Tuning a minibinder against MobB

The target was the mobilization protein MobB from Thiomonas sp. X19, or possibly one domain of it.

Target sequence: MAKRTRIVNCKVTEQELARIRHLADAAMTTTSGYLRSVALSEDVRLRRMTALQAELRKLGGLQKHLATLHDWTPEQRRQFDCVRQTLIDTAKLVQEAVHAR

Starting minibinder: MSPEEREAYKKVVVAKINARHAKVKANVKSLQDEAKEEGAPEEAIELLEELDKLGDKFFALQVSIVRNS

In silico complex, binder last:
């Protein structure tokens, strides 16, 4: 697997940079990773990673709502955190596997 | 990495994803059982069902991403 050793530069406006950063964050990747993915026409993978981010946002809202509905014990709150952290850690595992060099 | 090595690697990653999914399912099941025993409001029980479904969707997406990478 080849290491990434080359740099491609382009100049962007401040507004373009902000938009690119927003899109990269929504796709759960770095700015450079996002630009590379789009430039190489990896559209299906990008769409699936974006869907994964959407599911993580739903998780956050759902757990916040659950916290208001019942007097959860500290152990149960740790169980909610464990679920969330496992999903986040697994997403990182998947990102690493997809970008394995 | 050869195509064969990459497919073997993907299988290892999918196995790790599935193991983590099983842990999440068990954790959510424990929360569901405890919530019902404690008499939690119906809305909380319904949201725990949504959490379980969300987890299933999440892990299915993760497996799909790896298999199609």
């Amino acid at each position: 697997m080849a290491k990434r050793t080359r740099i491609v530069n382009c100049k962007v406006t401040e507004q373009e940079l902000a938009r690119i950063r927003h899109l990269a964050d929504a796709a759960m990747t770095t700015t450079s990773g996002y630009l590379r993915s789009v430039a190489l026409s990896e559209d299906v993978r990008l769409r699936r990673m974006t869907a994964l981010q959407a599911e993580l946002r739903k998780l956050g809202g759902l757990q916040k709502h659950l916290a208001t509905l019942h007097d959860w014990t500290p152990e149960q709150r740790r169980q909610f955190d464990c679920v969330r952290q496992t999903l986040i850690d697994t997403a990182k595992l998947v990102q690493e596997a997809v970008h394995a060099r | 990495m050869s195509p064969e090595e990459r497919e073997a690697y993907k299988k290892v990653v999918v196995a790790k994803i599935n193991a983590r999914h099983a842990k999440v399912k068990a954790n959510v099941k424990s929360l569901q059982d405890e919530a019902k025993e404690e008499g939690a409001p119906e809305e909380a029980i319904e949201l725990l069902e949504e959490l379980d479904k969300l987890g299933d969707k999440f892990f299915a997406l993760q497996v799909s991403i790896v298999r199609n990478s």

All structures and binding effects described here were predicted by computer rather than measured.

The first trial, A44D+F58Y, ranked far worse than the start, which remained the incumbent. On the binder's second helix, Ala44 had rested against the target's Leu69, and Phe58 had sat among its Leu52, Leu56 and Leu87. Both swaps brought polar groups to greasy surfaces, where shedding water is costly. That may explain the result, but no reliable complex was predicted, so the new contacts were unknown.

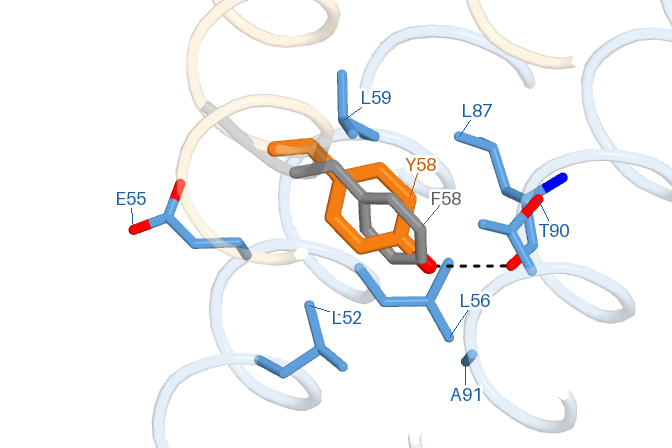
F58Y near the target's Leu52, Leu56 and Leu87, with the old side chain gray, the new one orange and target residues blue. Only one of the repeated predictions is pictured each time, with dashes for its possible hydrogen bonds; the text counts only contacts that most of the models share.

R6W+K23F was expected to enhance affinity and became the incumbent. On the binder's first helix, Arg6 had only grazed the target's Ala97, and Lys23 had no consistent partner. Trp6 lay against the target's Arg101, and Phe23 reached its Cys82. Replacing flexible, charged side chains with rings plausibly buried more surface, though the credit belonged to the pair. The gain came despite the binder's Ser64 losing a hydrogen bond to the target's Arg48.

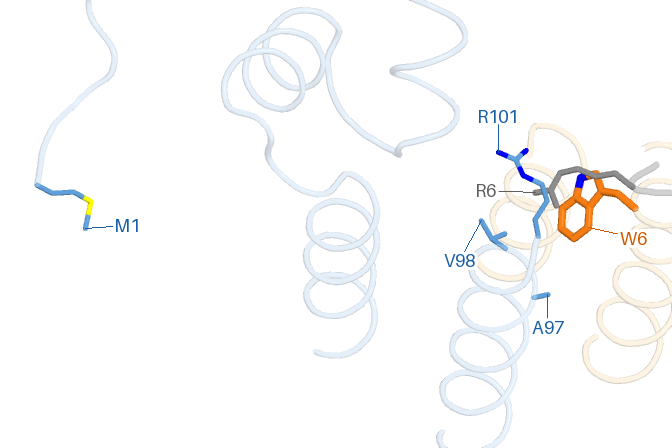
R6W with the target's Ala97, Val98 and Arg101.

For A44P+L54I, the predicted effect was strongly negative. Pro44 kept alanine's contact with the target's Leu69 and added His70, while Ile54 only brushed the target's Leu59, which Leu54 had leaned on. The binder's Arg20 also lost a hydrogen bond to the backbone of the target's Asp89. Proline lacks the amide hydrogen used in helical hydrogen bonding, so it may have disturbed the second helix near its start.

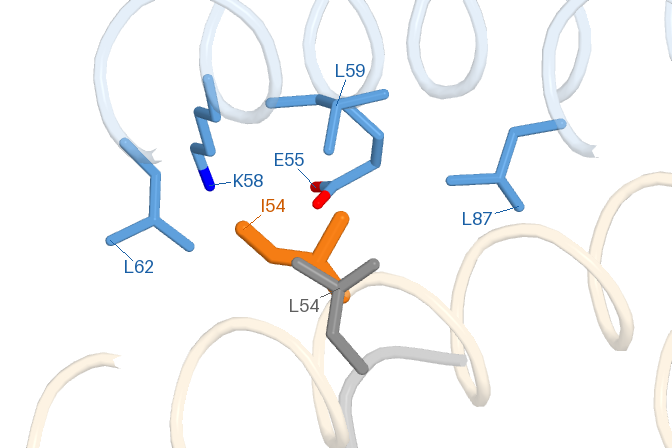
L54I beside the target's Lys58, Leu59 and Leu62.

E50W+S69P ranked about level with the incumbent and was not kept. Glu50 had touched the target's Leu62, and Trp50 extended that contact to Lys58. At the binder's tail, Pro69 settled against the target's Val98 and Arg101, which serine had hardly reached. The extra contacts brought no clear benefit, perhaps because they lay at the edges of the interface.

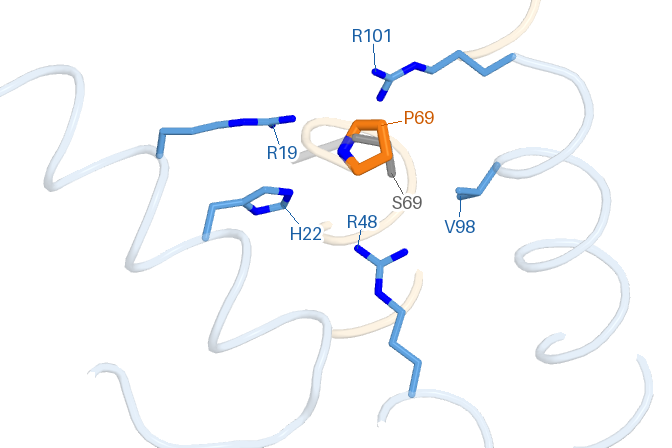
S69P near the target's Arg48, Val98 and Arg101.

V24L+L31K+L48W was expected to reduce affinity sharply. The binder's Leu31 had spanned the target's Gln76, Gln79 and Phe80, but lysine retained only Gln79. Leu24 stayed on the target's Leu87 while trading Thr86 for Val83, and Trp48 met the same target residues as leucine had, Leu66 and Phe80. Losing hydrophobic cover over Phe80 was one plausible cause, and crowding by the larger side chains was another.

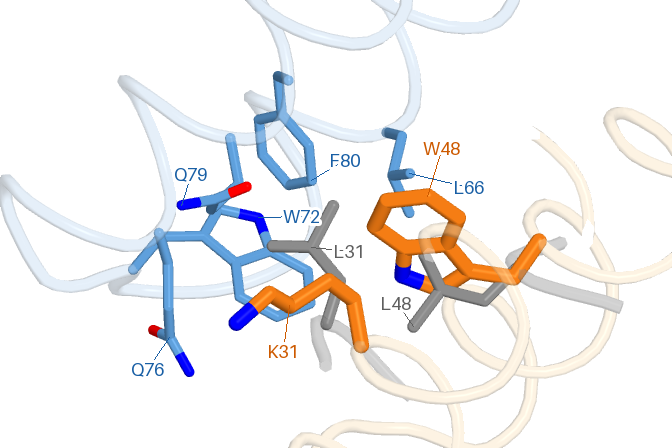
L48W and L31K around the target's Leu66, Gln76, Gln79 and Phe80.

A44Y+L48F+Q62Y also ranked far worse. The original side chains had met the target at Leu69 (from Ala44), Leu66 and Phe80 (from Leu48), and Thr90 and Val94 (from Gln62). The rings may have been too bulky for these occupied spaces, but without a trustworthy modelled complex, no particular clash could be identified.

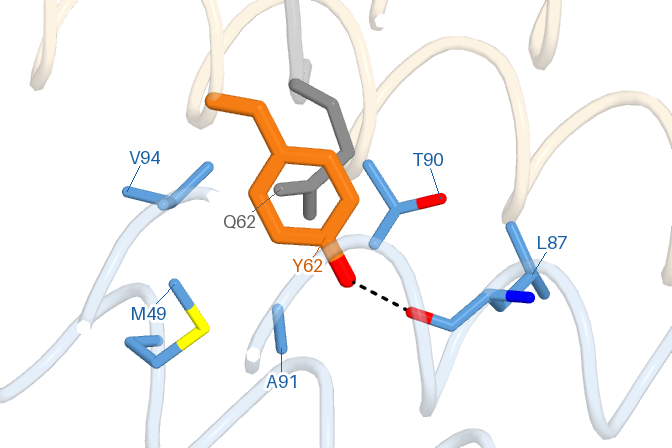
Q62Y among the target's Leu87, Thr90, Ala91 and Val94.

The predicted effect of Y9I+L31K was heavily negative, and again the binder could not be placed with confidence. Y9I removed the ring that had covered the target's Ala97, while L31K put a charge where leucine had met the target's Phe80. A second poor result involving Lys31 made it a suspect, although it had company both times.

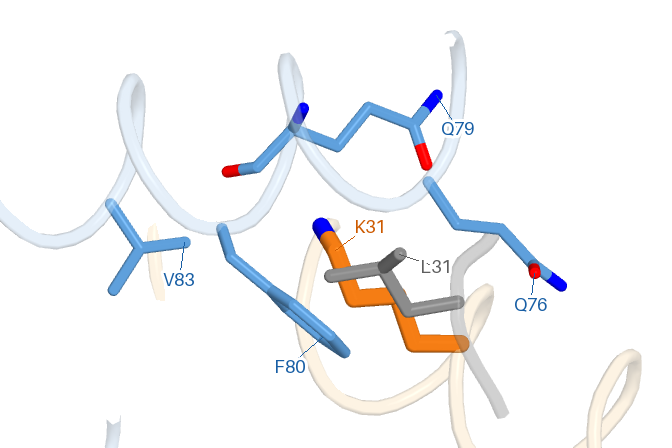
L31K facing the target's Gln76, Gln79 and Phe80.

E34F+A44V ranked better and took over as the incumbent. Glu34 had hydrogen-bonded to the target's Gln76, whereas Phe34 lay against both Gln76 and Trp72. Val44 kept alanine's hold on the target's Leu69 and also reached Trp72, as the binder's Leu31 now did. Closer hydrophobic packing around that tryptophan probably helped. Valine offered a modest increase in size without aspartate's charge, proline's backbone constraint or tyrosine's bulk.

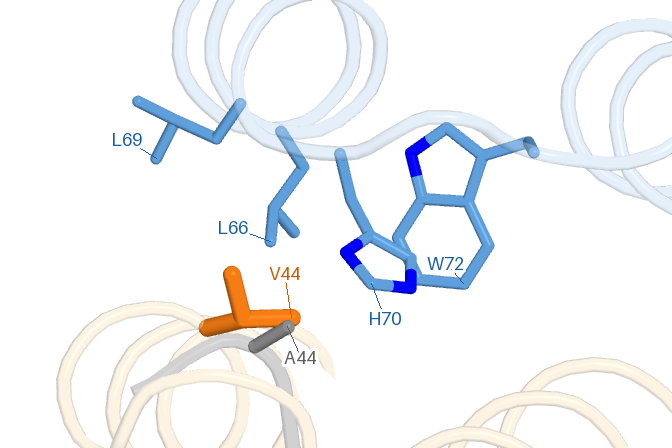
A44V with the target's Leu66, Leu69, His70 and Trp72.

With L48Q+E50D, affinity was expected to fall steeply. Gln48 still touched the target's Leu66, but it presented a polar amide where leucine had offered hydrocarbon. Asp50, a carbon shorter than glutamate, nearly lost touch with the target's Leu62. Both swaps plausibly suited these leucines less well, and aspartate is also a poorer helix former than glutamate.

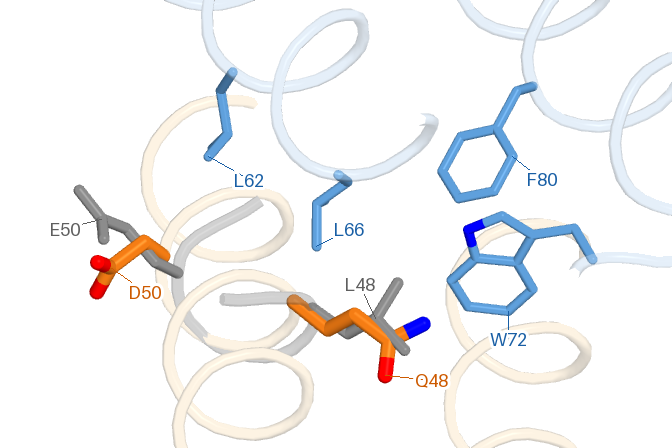
L48Q and E50D near the target's Leu62, Leu66 and Phe80.

E38S+L54I had an essentially neutral predicted effect, so the incumbent stayed. Ser38 preserved glutamate's hydrogen bond to the target's His70, and this time Ile54 kept leucine's contact with the target's Leu59. Isoleucine thus seemed tolerable here, which pointed to proline as the likelier problem in A44P+L54I, although the surrounding design had since changed.

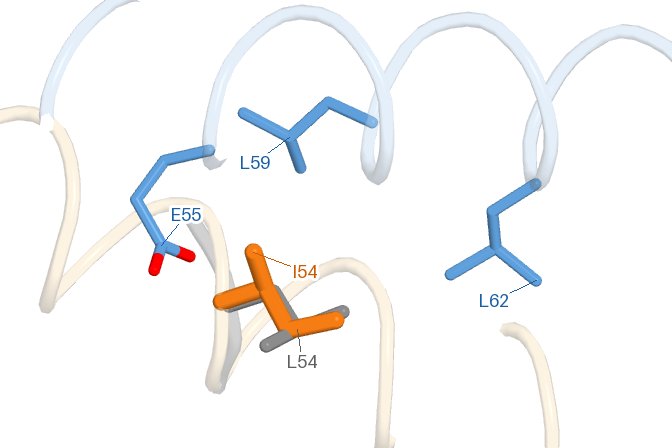
L54I alongside the target's Glu55, Leu59 and Leu62.

F23D+F34R+Q62K ranked worse. Asp23 gave up phenylalanine's contacts with the target's Cys82 and Thr86. Arg34 left the target's Trp72 but stayed against Gln76 and formed a salt bridge with Glu75. Lys62 occupied glutamine's site among the target's Leu52, Thr90 and Val94, hydrogen-bonding to Thr90 and the Leu87 backbone instead of the Ala91 backbone. The new polar interactions apparently could not repay the lost ring contacts and the cost of placing a charge in a largely nonpolar site.

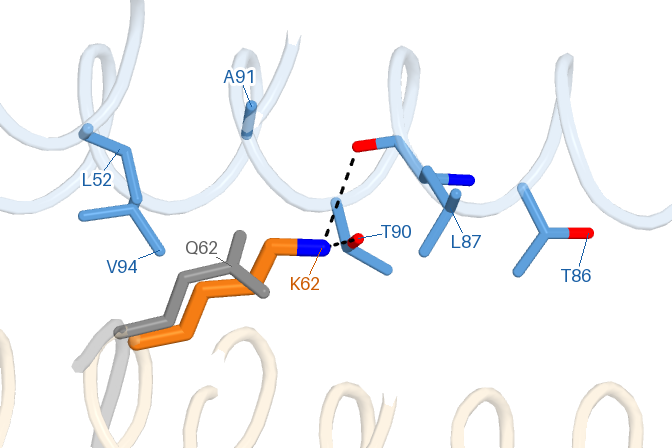
Q62K among the target's Leu52, Leu87, Thr90, Ala91 and Val94.

I17T+R20A was expected to leave affinity roughly unchanged and was not adopted. On the first helix, Ile17 had contacted the target's Thr90 and Val94, and Arg20 its Thr86 and Thr90. Their smaller replacements only skimmed the surface. Either these contacts contributed little, or gains elsewhere compensated, such as the binder's Val24 meeting the target's Val83.

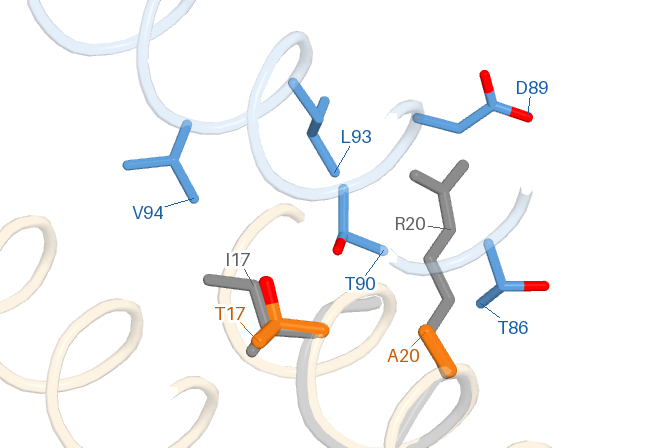
R20A and I17T opposite the target's Thr86, Thr90, Leu93 and Val94.

G55R+F58G+S64A had a large negative predicted effect. The binder's Phe58 had nestled among the target's Leu52, Glu55, Leu56, Leu59 and Leu87, and glycine left that pocket almost empty. Arg55 found no lasting partner where glycine had brushed the target's Leu59, and Ala64, like serine, hardly reached the target's Arg48. Removing the ring, with the added helix flexibility that glycine brings, was the most plausible cause.

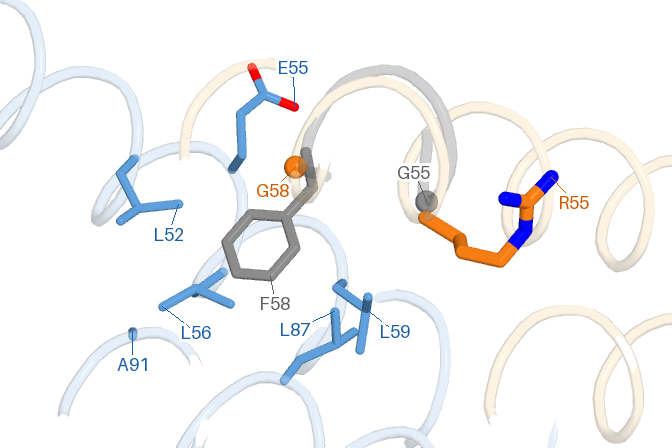
F58G and G55R with the target's Leu52, Leu56, Leu59 and Leu87.

V13M+L31N ranked far below the incumbent. Met13 kept valine's contacts with the target's Leu93 and Ala97. Asn31 still touched the target's Trp72 and Phe80, and it hydrogen-bonded to Gln76 and Gln79, which leucine had simply lain against. Those bonds looked attractive, but an amide gives up hydrogen bonds to water to make them. Together with the lysine trials, this suggested that position 31 needed a hydrophobic side chain.

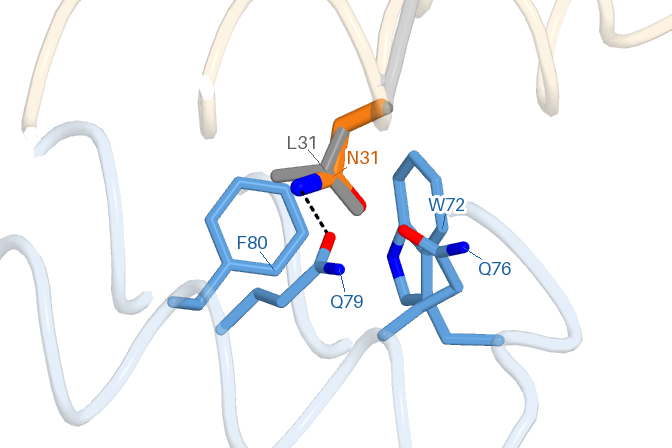
L31N amid the target's Trp72, Gln76, Gln79 and Phe80.

I17M+E43W+L47M was expected to reduce affinity greatly. Ile17 had met the target's Thr90 and Val94, Glu43 its Leu69, and Leu47 its Leu62 and Leu66. The swaps introduced flexible methionines and a large ring near the start of the second helix. No dependable complex emerged, so contacts could not explain the drop.

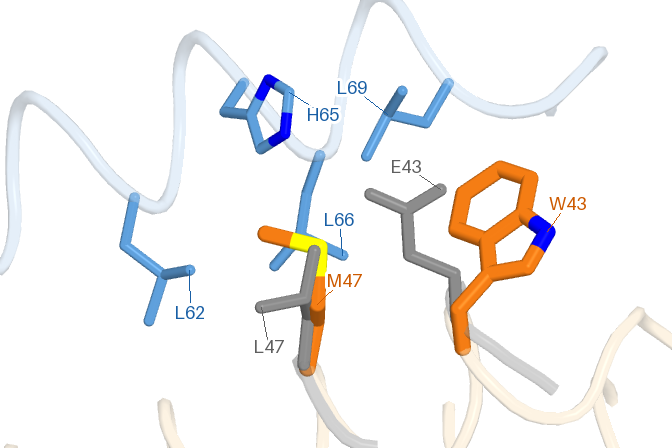
L47M and E43W near the target's Leu62, His65, Leu66 and Leu69.

F34S+L51F+Q62A ranked better and became the incumbent. Leu51 had touched the target's Leu62 and Leu66, while Phe51 reached Leu59, Leu62 and Val83, bridging the target's two interface helices. Ser34 gave up the ring's contact with the target's Trp72 and restored a hydrogen bond to Gln76. Ala62 largely withdrew from the target's Leu52, Thr90 and Val94, losing glutamine's bond to the Ala91 backbone. Better filling by Phe51 and removal of a polar group from a greasy site may both have helped, though no swap was tested alone.

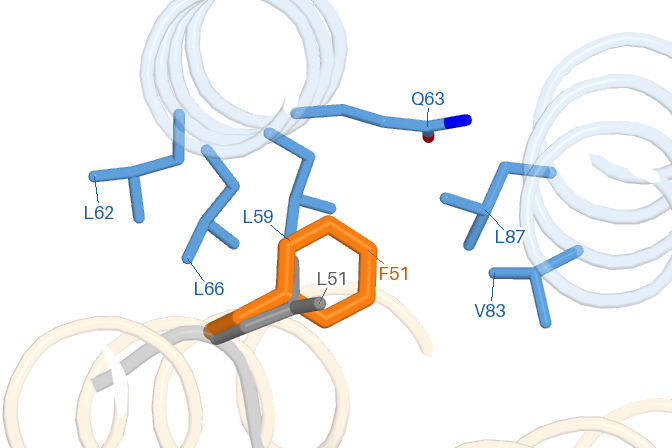
L51F among the target's Leu59, Leu62, Leu66 and Val83.

That design was the best overall and ranked far better than the start, with a confidently predicted interface. Relative to the starting sequence, it carried R6W+K23F+E34S+A44V+L51F+Q62A.

Final minibinder: MSPEEWEAYKKVVVAKINARHAFVKANVKSLQDSAKEEGAPEEVIELLEEFDKLGDKFFALAVSIVRNS

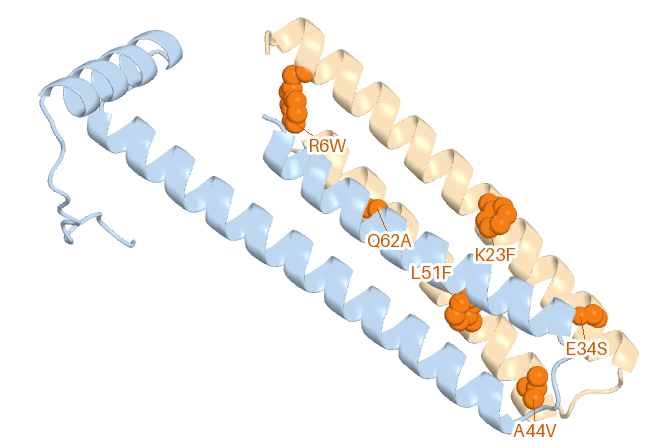
The whole final complex, with the target pale blue, the binder pale orange and side chains that differ from the start as orange spheres.

Since the swaps always came in groups, the lessons for individual positions were inferences. The predictions favored a well-fitted hydrophobic core, with the binder's Phe58 in the pocket lined by the target's Leu52, Leu56 and Leu87, and its Phe51 between the target's Leu59, Leu62 and Val83. They also favored binder leucines at 31 and 48, covering the target's Phe80, and a compact valine at 44 against the target's Leu69 and Trp72. Rings at binder positions 6 and 23, reaching the target's Arg101 and Cys82, were beneficial as a pair.

Other binder positions appeared more forgiving. Position 34 featured in improved designs as either phenylalanine or serine, 38 accepted serine, 54 could take isoleucine, and 17 and 20 could shrink together. At 62, alanine belonged to the best design, while tyrosine and lysine appeared only in poorer ones.

The predictions argued against polar or charged side chains at binder positions 31 and 48, large rings at 44 and 48, aspartate or proline at 44, and tyrosine or glycine at 58. Above all, they favored keeping the target's hydrophobic core covered over trading that cover for extra hydrogen bonds or a salt bridge.